Engineer: The target is a resolvase/invertase-type recombinase catalytic domain-containing protein from the Terrabacteria group, possibly just one domain of it.

Target sequence: MSDTTAEPPPLVFLYDRHPGLRARAILNLRLDGCQNWAAARHWEIAGRWVDLGDDALTDHRRPGFDELVTFMAEIPGDRTKICLVHHWERLTRHGDRADYQRRVREAGGYIATTAATPPAAPCLGAALSRGESCPCGCTP

Starting antibody Fv, numbered sequentially along each chain: VH: EVQLEESGPELVKPGASVKISCKASGYTYSTLLLNWLRQKPGQGLEWIGWVLDKVSGYNEKFKDKATLTADTSSSIVYMHLSSLTSDDNAVYFCTRLNSYIGNYYWGEGTLLTVSS VL: DILMTQTPLSLPVSLGDQASISCRSSQSFDDSILNSGFEWYLQKPGQSPTLLIYKVSNLASGVPDRFSGSGSGTDFTLKISRVEAEDLGVYYCFQRGTSEPTFGAGTKLEVK

Analyst: Every structure and binding outcome here is a prediction from a modeled interface, not a measurement.

Engineer: What does VL T98S do in CDR-L3?

Analyst: It gives a better predicted binder and becomes the incumbent. Threonine grazes target P76 and G77, while serine, a methyl group smaller, grazes G77 and D78. Such faint contacts don't explain the gain.

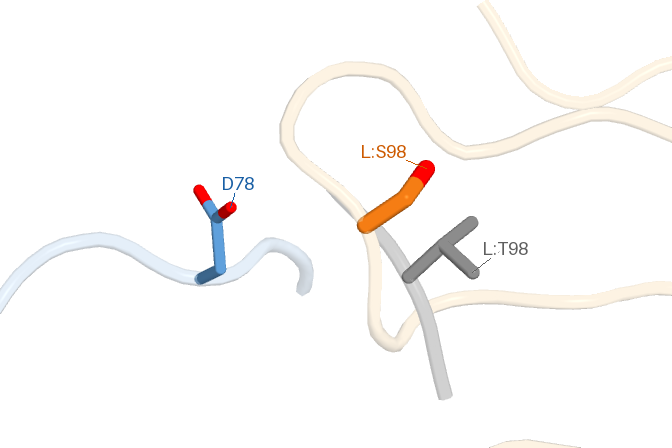
VL T98S near target D78, with the old side chain gray, the new one orange and the target blue. Dashes in these pictures mark polar contacts in a single prediction; the discussion ignores those that don't recur across predictions.

Engineer: Keeping that serine, what about VH D53F in CDR-H2 with VL S99G in CDR-L3?

Analyst: That is a far poorer predicted binder. Phenylalanine, like aspartate, only brushes target A46, so its ring may be left exposed. Glycine turns a faint contact with target D78 into a backbone hydrogen bond but could loosen the loop. Either change might be responsible.

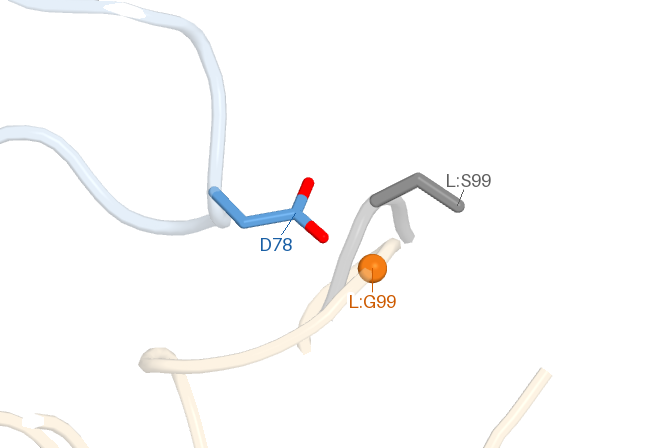
VL S99G beside target D78.

Engineer: And VH L52M/S99L, in CDR-H2 and CDR-H3?

Analyst: The pair makes a poorer predicted binder than the incumbent. Methionine extends leucine's contact with target F71 to A46 and I75. At VH 99, where serine skims target A73, leucine rests against A73 and E74, with a backbone hydrogen bond to E74. The added contacts leave the loss unexplained.

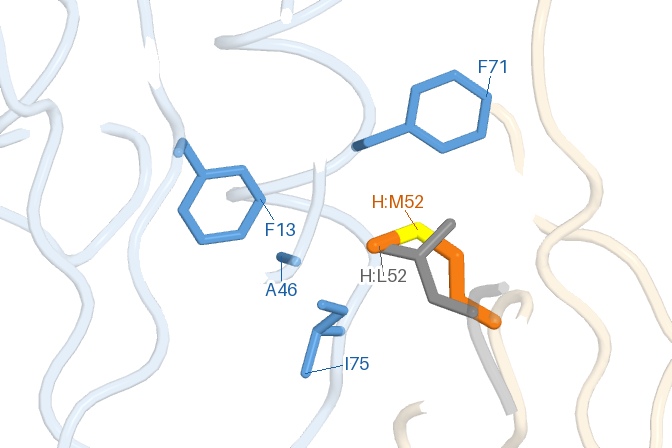
VH L52M among target F13, A46, F71 and I75.

Engineer: How does VH Y29K/N35R fare in CDR-H1?

Analyst: It is a much poorer predicted binder. Tyrosine lies against target E67 and F71, whereas lysine only grazes E67. Arginine loses asparagine's light touch on target P76. The pose shifts, bringing VH L52 onto target A46 but breaking the VH S30 backbone hydrogen bond to E67. These long, charged side chains may fit the largely nonpolar surface badly.

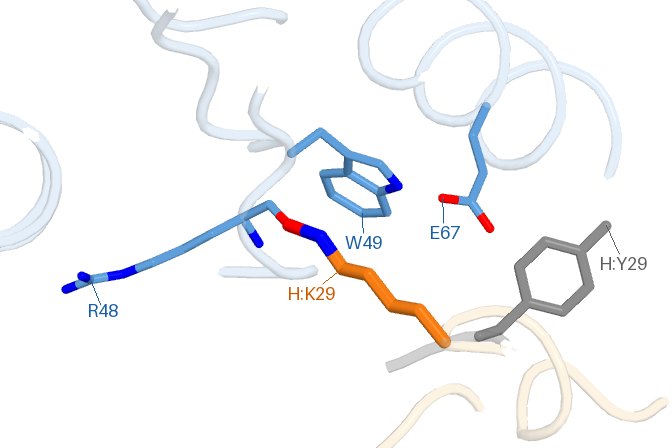
VH Y29K near target R48, W49 and E67, with the old binder overlaid on the new pose.

Engineer: What about VH Y29M/V55L, in CDR-H1 and CDR-H2?

Analyst: This design is a far poorer predicted binder. Methionine keeps tyrosine's partners, target E67 and F71, but lacks its flat ring. Leucine keeps valine's contacts with target E44 and A46 but loses L11. Shape may matter as well as hydrophobicity, though the two changes can't be separated.

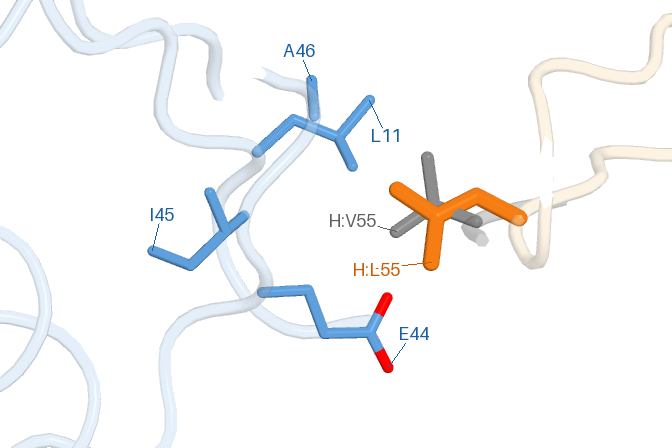
VH V55L beside target L11, E44, I45 and A46.

Engineer: What happens with VH I101S in CDR-H3?

Analyst: A much poorer predicted binder results. Neither residue holds a steady target contact, yet the pose moves. New contacts form with target T70 and E74, while VH R96 loses its salt bridge to E74 and VH Y29 leaves F71. Isoleucine may support the loop's shape from behind the interface.

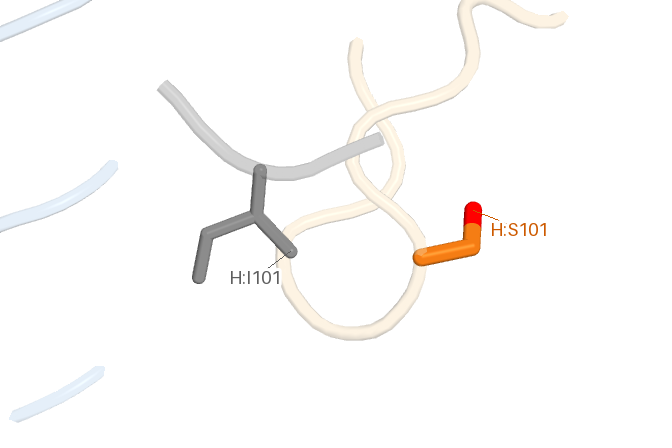
VH I101S, with the old binder overlaid on the new pose and no target residue close enough to draw.

Engineer: And VH L97G in CDR-H3 with VL P101A in CDR-L3?

Analyst: Together they give a poorer predicted binder. Leucine and glycine both just skim target E74. The VL proline nestles against target P76, which alanine hardly reaches. Lost nonpolar contact or looser loops could account for the drop.

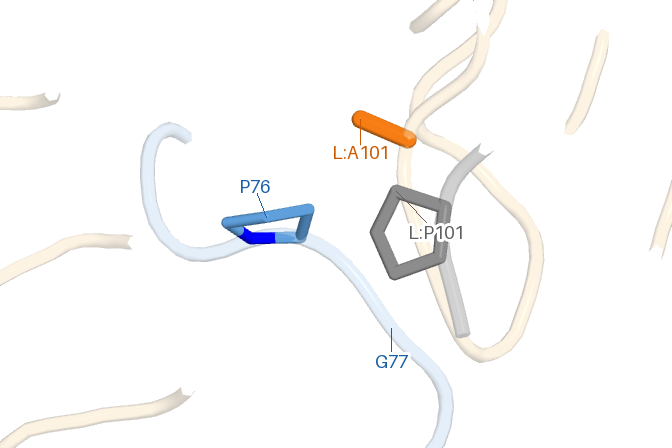
VL P101A next to target P76 and G77.

Engineer: How about VH Y29A/R96Q, in CDR-H1 and CDR-H3?

Analyst: Against the incumbent, it is a far poorer predicted binder. Alanine keeps tyrosine's contact with target F71 but loses E67. Neutral glutamine only brushes target E74, where arginine forms a salt bridge. Both losses plausibly contribute.

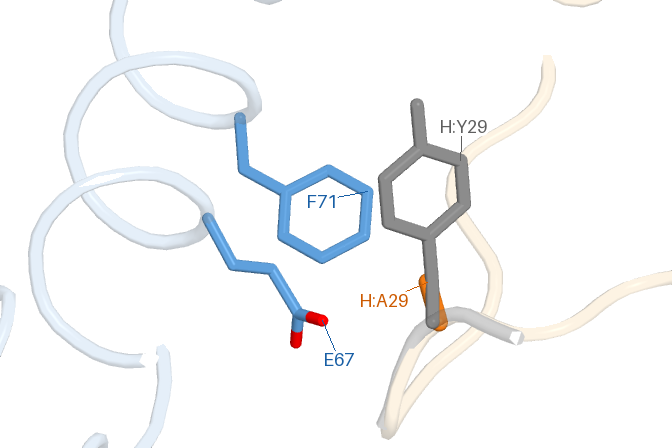
VH Y29A beside target E67 and F71.

Engineer: What does VH L97P do in CDR-H3?

Analyst: It makes a much poorer predicted binder. Proline presses against target F71 and E74, where leucine merely grazes E74. However, VH L33 loses target I75, VH W50 loses L11, and VH S30 loses its backbone hydrogen bond to E67. Altering the loop's backbone preferences may unsettle the surrounding fit.

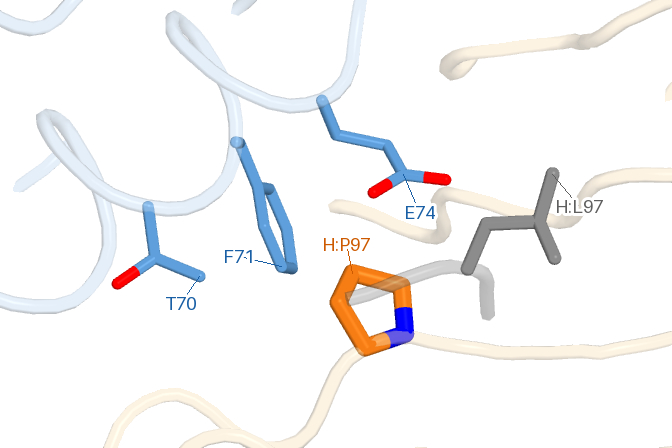
VH L97P near target T70, F71 and E74, with the old binder overlaid on the new pose.

Engineer: And VH L33K/L52M, in CDR-H1 and CDR-H2?

Analyst: The design is a far poorer predicted binder, in a different pose. VH L33 sits against target F71, E74 and I75; lysine keeps F71 and forms a salt bridge with E74 but loses I75. Methionine adds target A46 and W49 to leucine's F71 contact. Placing a charge among nonpolar residues may cost more than the bridge returns, though lysine isn't tested alone.

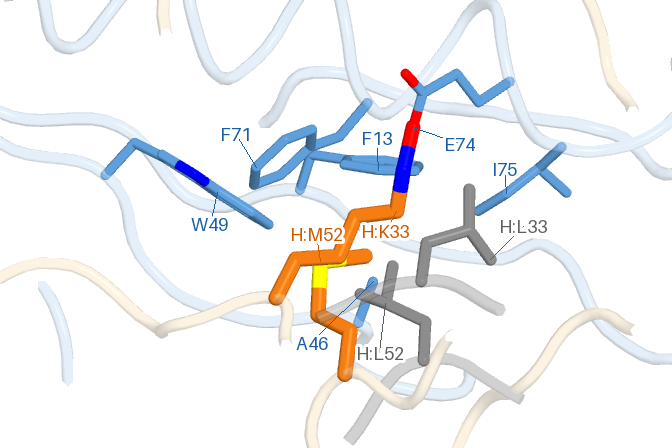
VH L33K/L52M among target F13, A46, W49, F71, E74 and I75.

Engineer: What about VH N98D in CDR-H3?

Analyst: That yields a much poorer predicted binder. Asparagine has no steady target contact in the incumbent, although it hydrogen-bonds to E74 in the starting design. With aspartate, the binder can't be placed reliably, so repulsion from target E74 is only a guess.

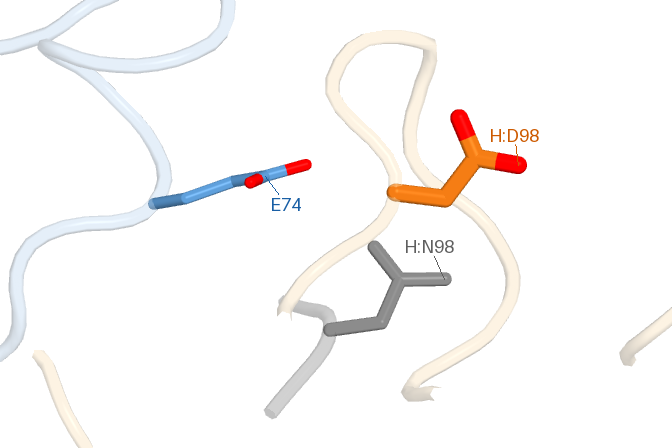
VH N98D near target E74, with the variant overlaid on the earlier design's pose.

Engineer: And VL S99D in CDR-L3?

Analyst: It is a far poorer predicted binder. Serine lightly touches target D78, and aspartate puts a negative charge close to that acid. Repulsion is the likely cost.

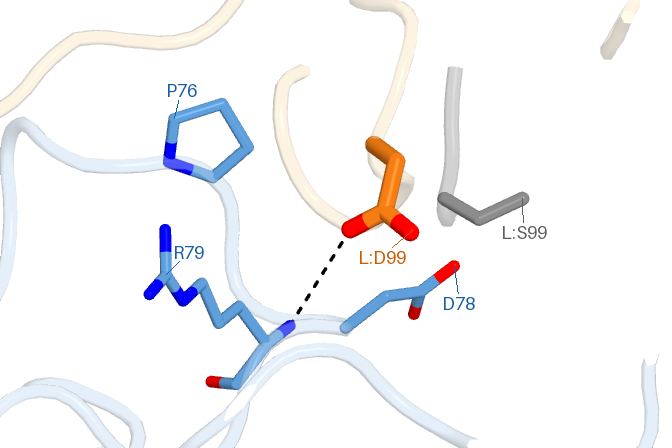
VL S99D near target P76, D78 and R79.

Engineer: How does VH S30T in CDR-H1 fare with VL G97K in CDR-L3?

Analyst: The result is a poorer predicted binder. Threonine keeps serine's hydrogen bonding to target E67 and adds packing there. Lysine, like glycine, only skims target G77 and D78, forming no salt bridge. Elsewhere, VL I33 gains target R105 and VL R96 loses P76. The contacts offer no clear cause.

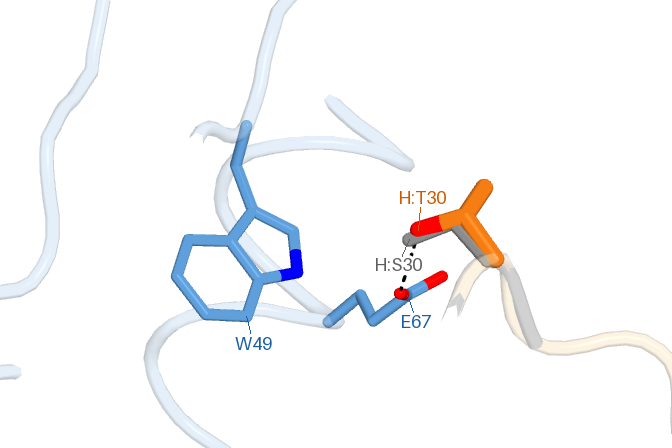
VH S30T beside target W49 and E67.

Engineer: What about VH L33P/L97G, in CDR-H1 and CDR-H3?

Analyst: They make a much poorer predicted binder, with no dependable pose. The changes remove the leucine against target F71, E74 and I75 and the one grazing E74. Proline and glycine may distort the loops, but the new contacts are unknown.

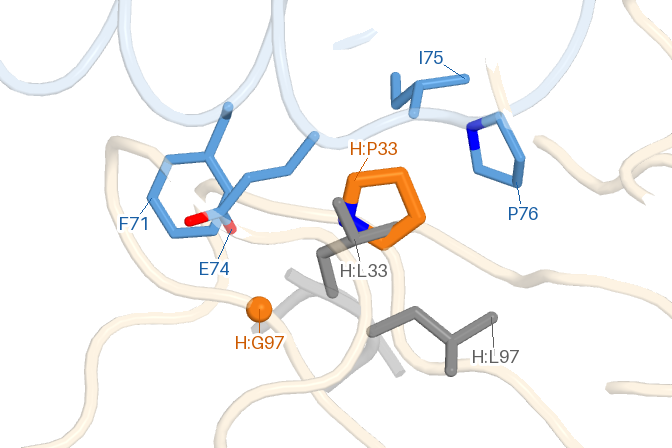
VH L33P/L97G near target F71, E74, I75 and P76, with the variant overlaid on the earlier design's pose.

Engineer: And VH T31N/D53N, in CDR-H1 and CDR-H2?

Analyst: This is a better predicted binder and replaces the incumbent. VH N31 keeps threonine's contact with target F71, adds W49, and hydrogen-bonds to E67 and the R48 backbone. VH N53 hydrogen-bonds to the target A46 backbone, which aspartate only brushes. VH L52 gains target F13 and A46, and VH N35 bonds to E74, while VH S30 loses its bonding to E67 and VL R96 loses P76. Neutral amides seem to suit the exposed backbone along this strand and its adjoining loop, though neither change can be credited alone.

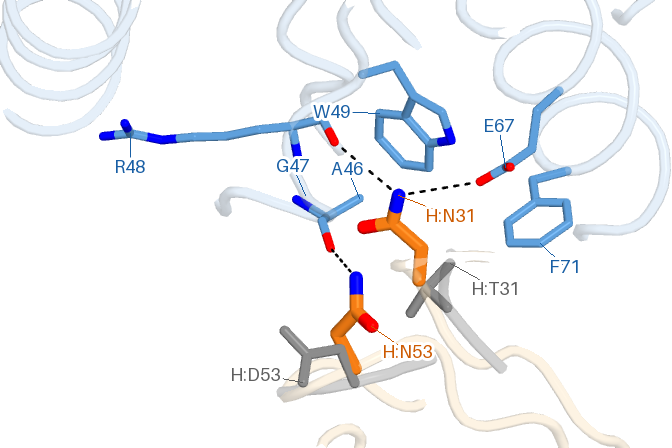
VH T31N/D53N beside target A46, G47, R48, W49, E67 and F71.

Engineer: Which design comes out best overall?

Analyst: The one carrying VH T31N/D53N and VL T98S. It is a far better predicted binder than the start, with a confidently modeled interface.

Its sequence: VH: EVQLEESGPELVKPGASVKISCKASGYTYSNLLLNWLRQKPGQGLEWIGWVLNKVSGYNEKFKDKATLTADTSSSIVYMHLSSLTSDDNAVYFCTRLNSYIGNYYWGEGTLLTVSS VL: DILMTQTPLSLPVSLGDQASISCRSSQSFDDSILNSGFEWYLQKPGQSPTLLIYKVSNLASGVPDRFSGSGSGTDFTLKISRVEAEDLGVYYCFQRGSSEPTFGAGTKLEVK

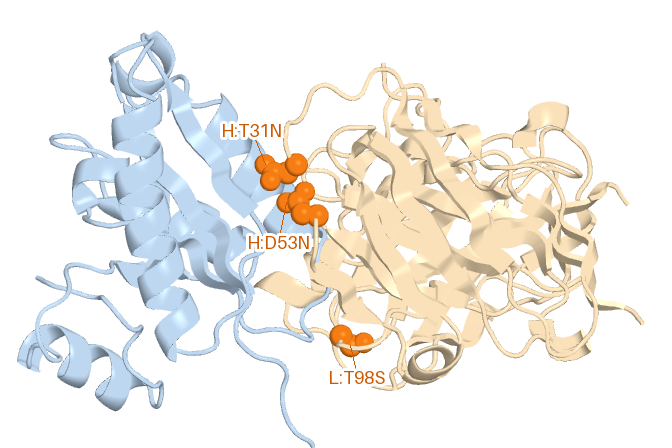
The whole final complex, with the target pale blue, the binder pale orange and side chains that differ from the start as orange spheres.

Engineer: So what does this target want from a binder?

Analyst: The predictions favor aromatic and aliphatic side chains over target L11, F13, A46, F71, I75 and P76, supplied by VH Y29, L33, W47, W50, L52 and V55 and VL P101. VH Y100 covers target V69 and A73. Target E74 pairs with a positive charge at VH R96, and VL R96 hydrogen-bonds to the backbone of A73 and E74. Neutral amides at VH 31 and 53 suit the target backbone at R48 and A46, and serine is preferred to threonine at VL 98.

They disfavor acids at VH 98 and VL 99, near target E74 and D78, as well as proline at VH 97 and serine in place of VH I101. Replacing VH Y29 or L33 also looks risky, though that evidence comes from paired changes. Extra contacts alone don't make a better predicted binder, especially when they disturb the surrounding fit.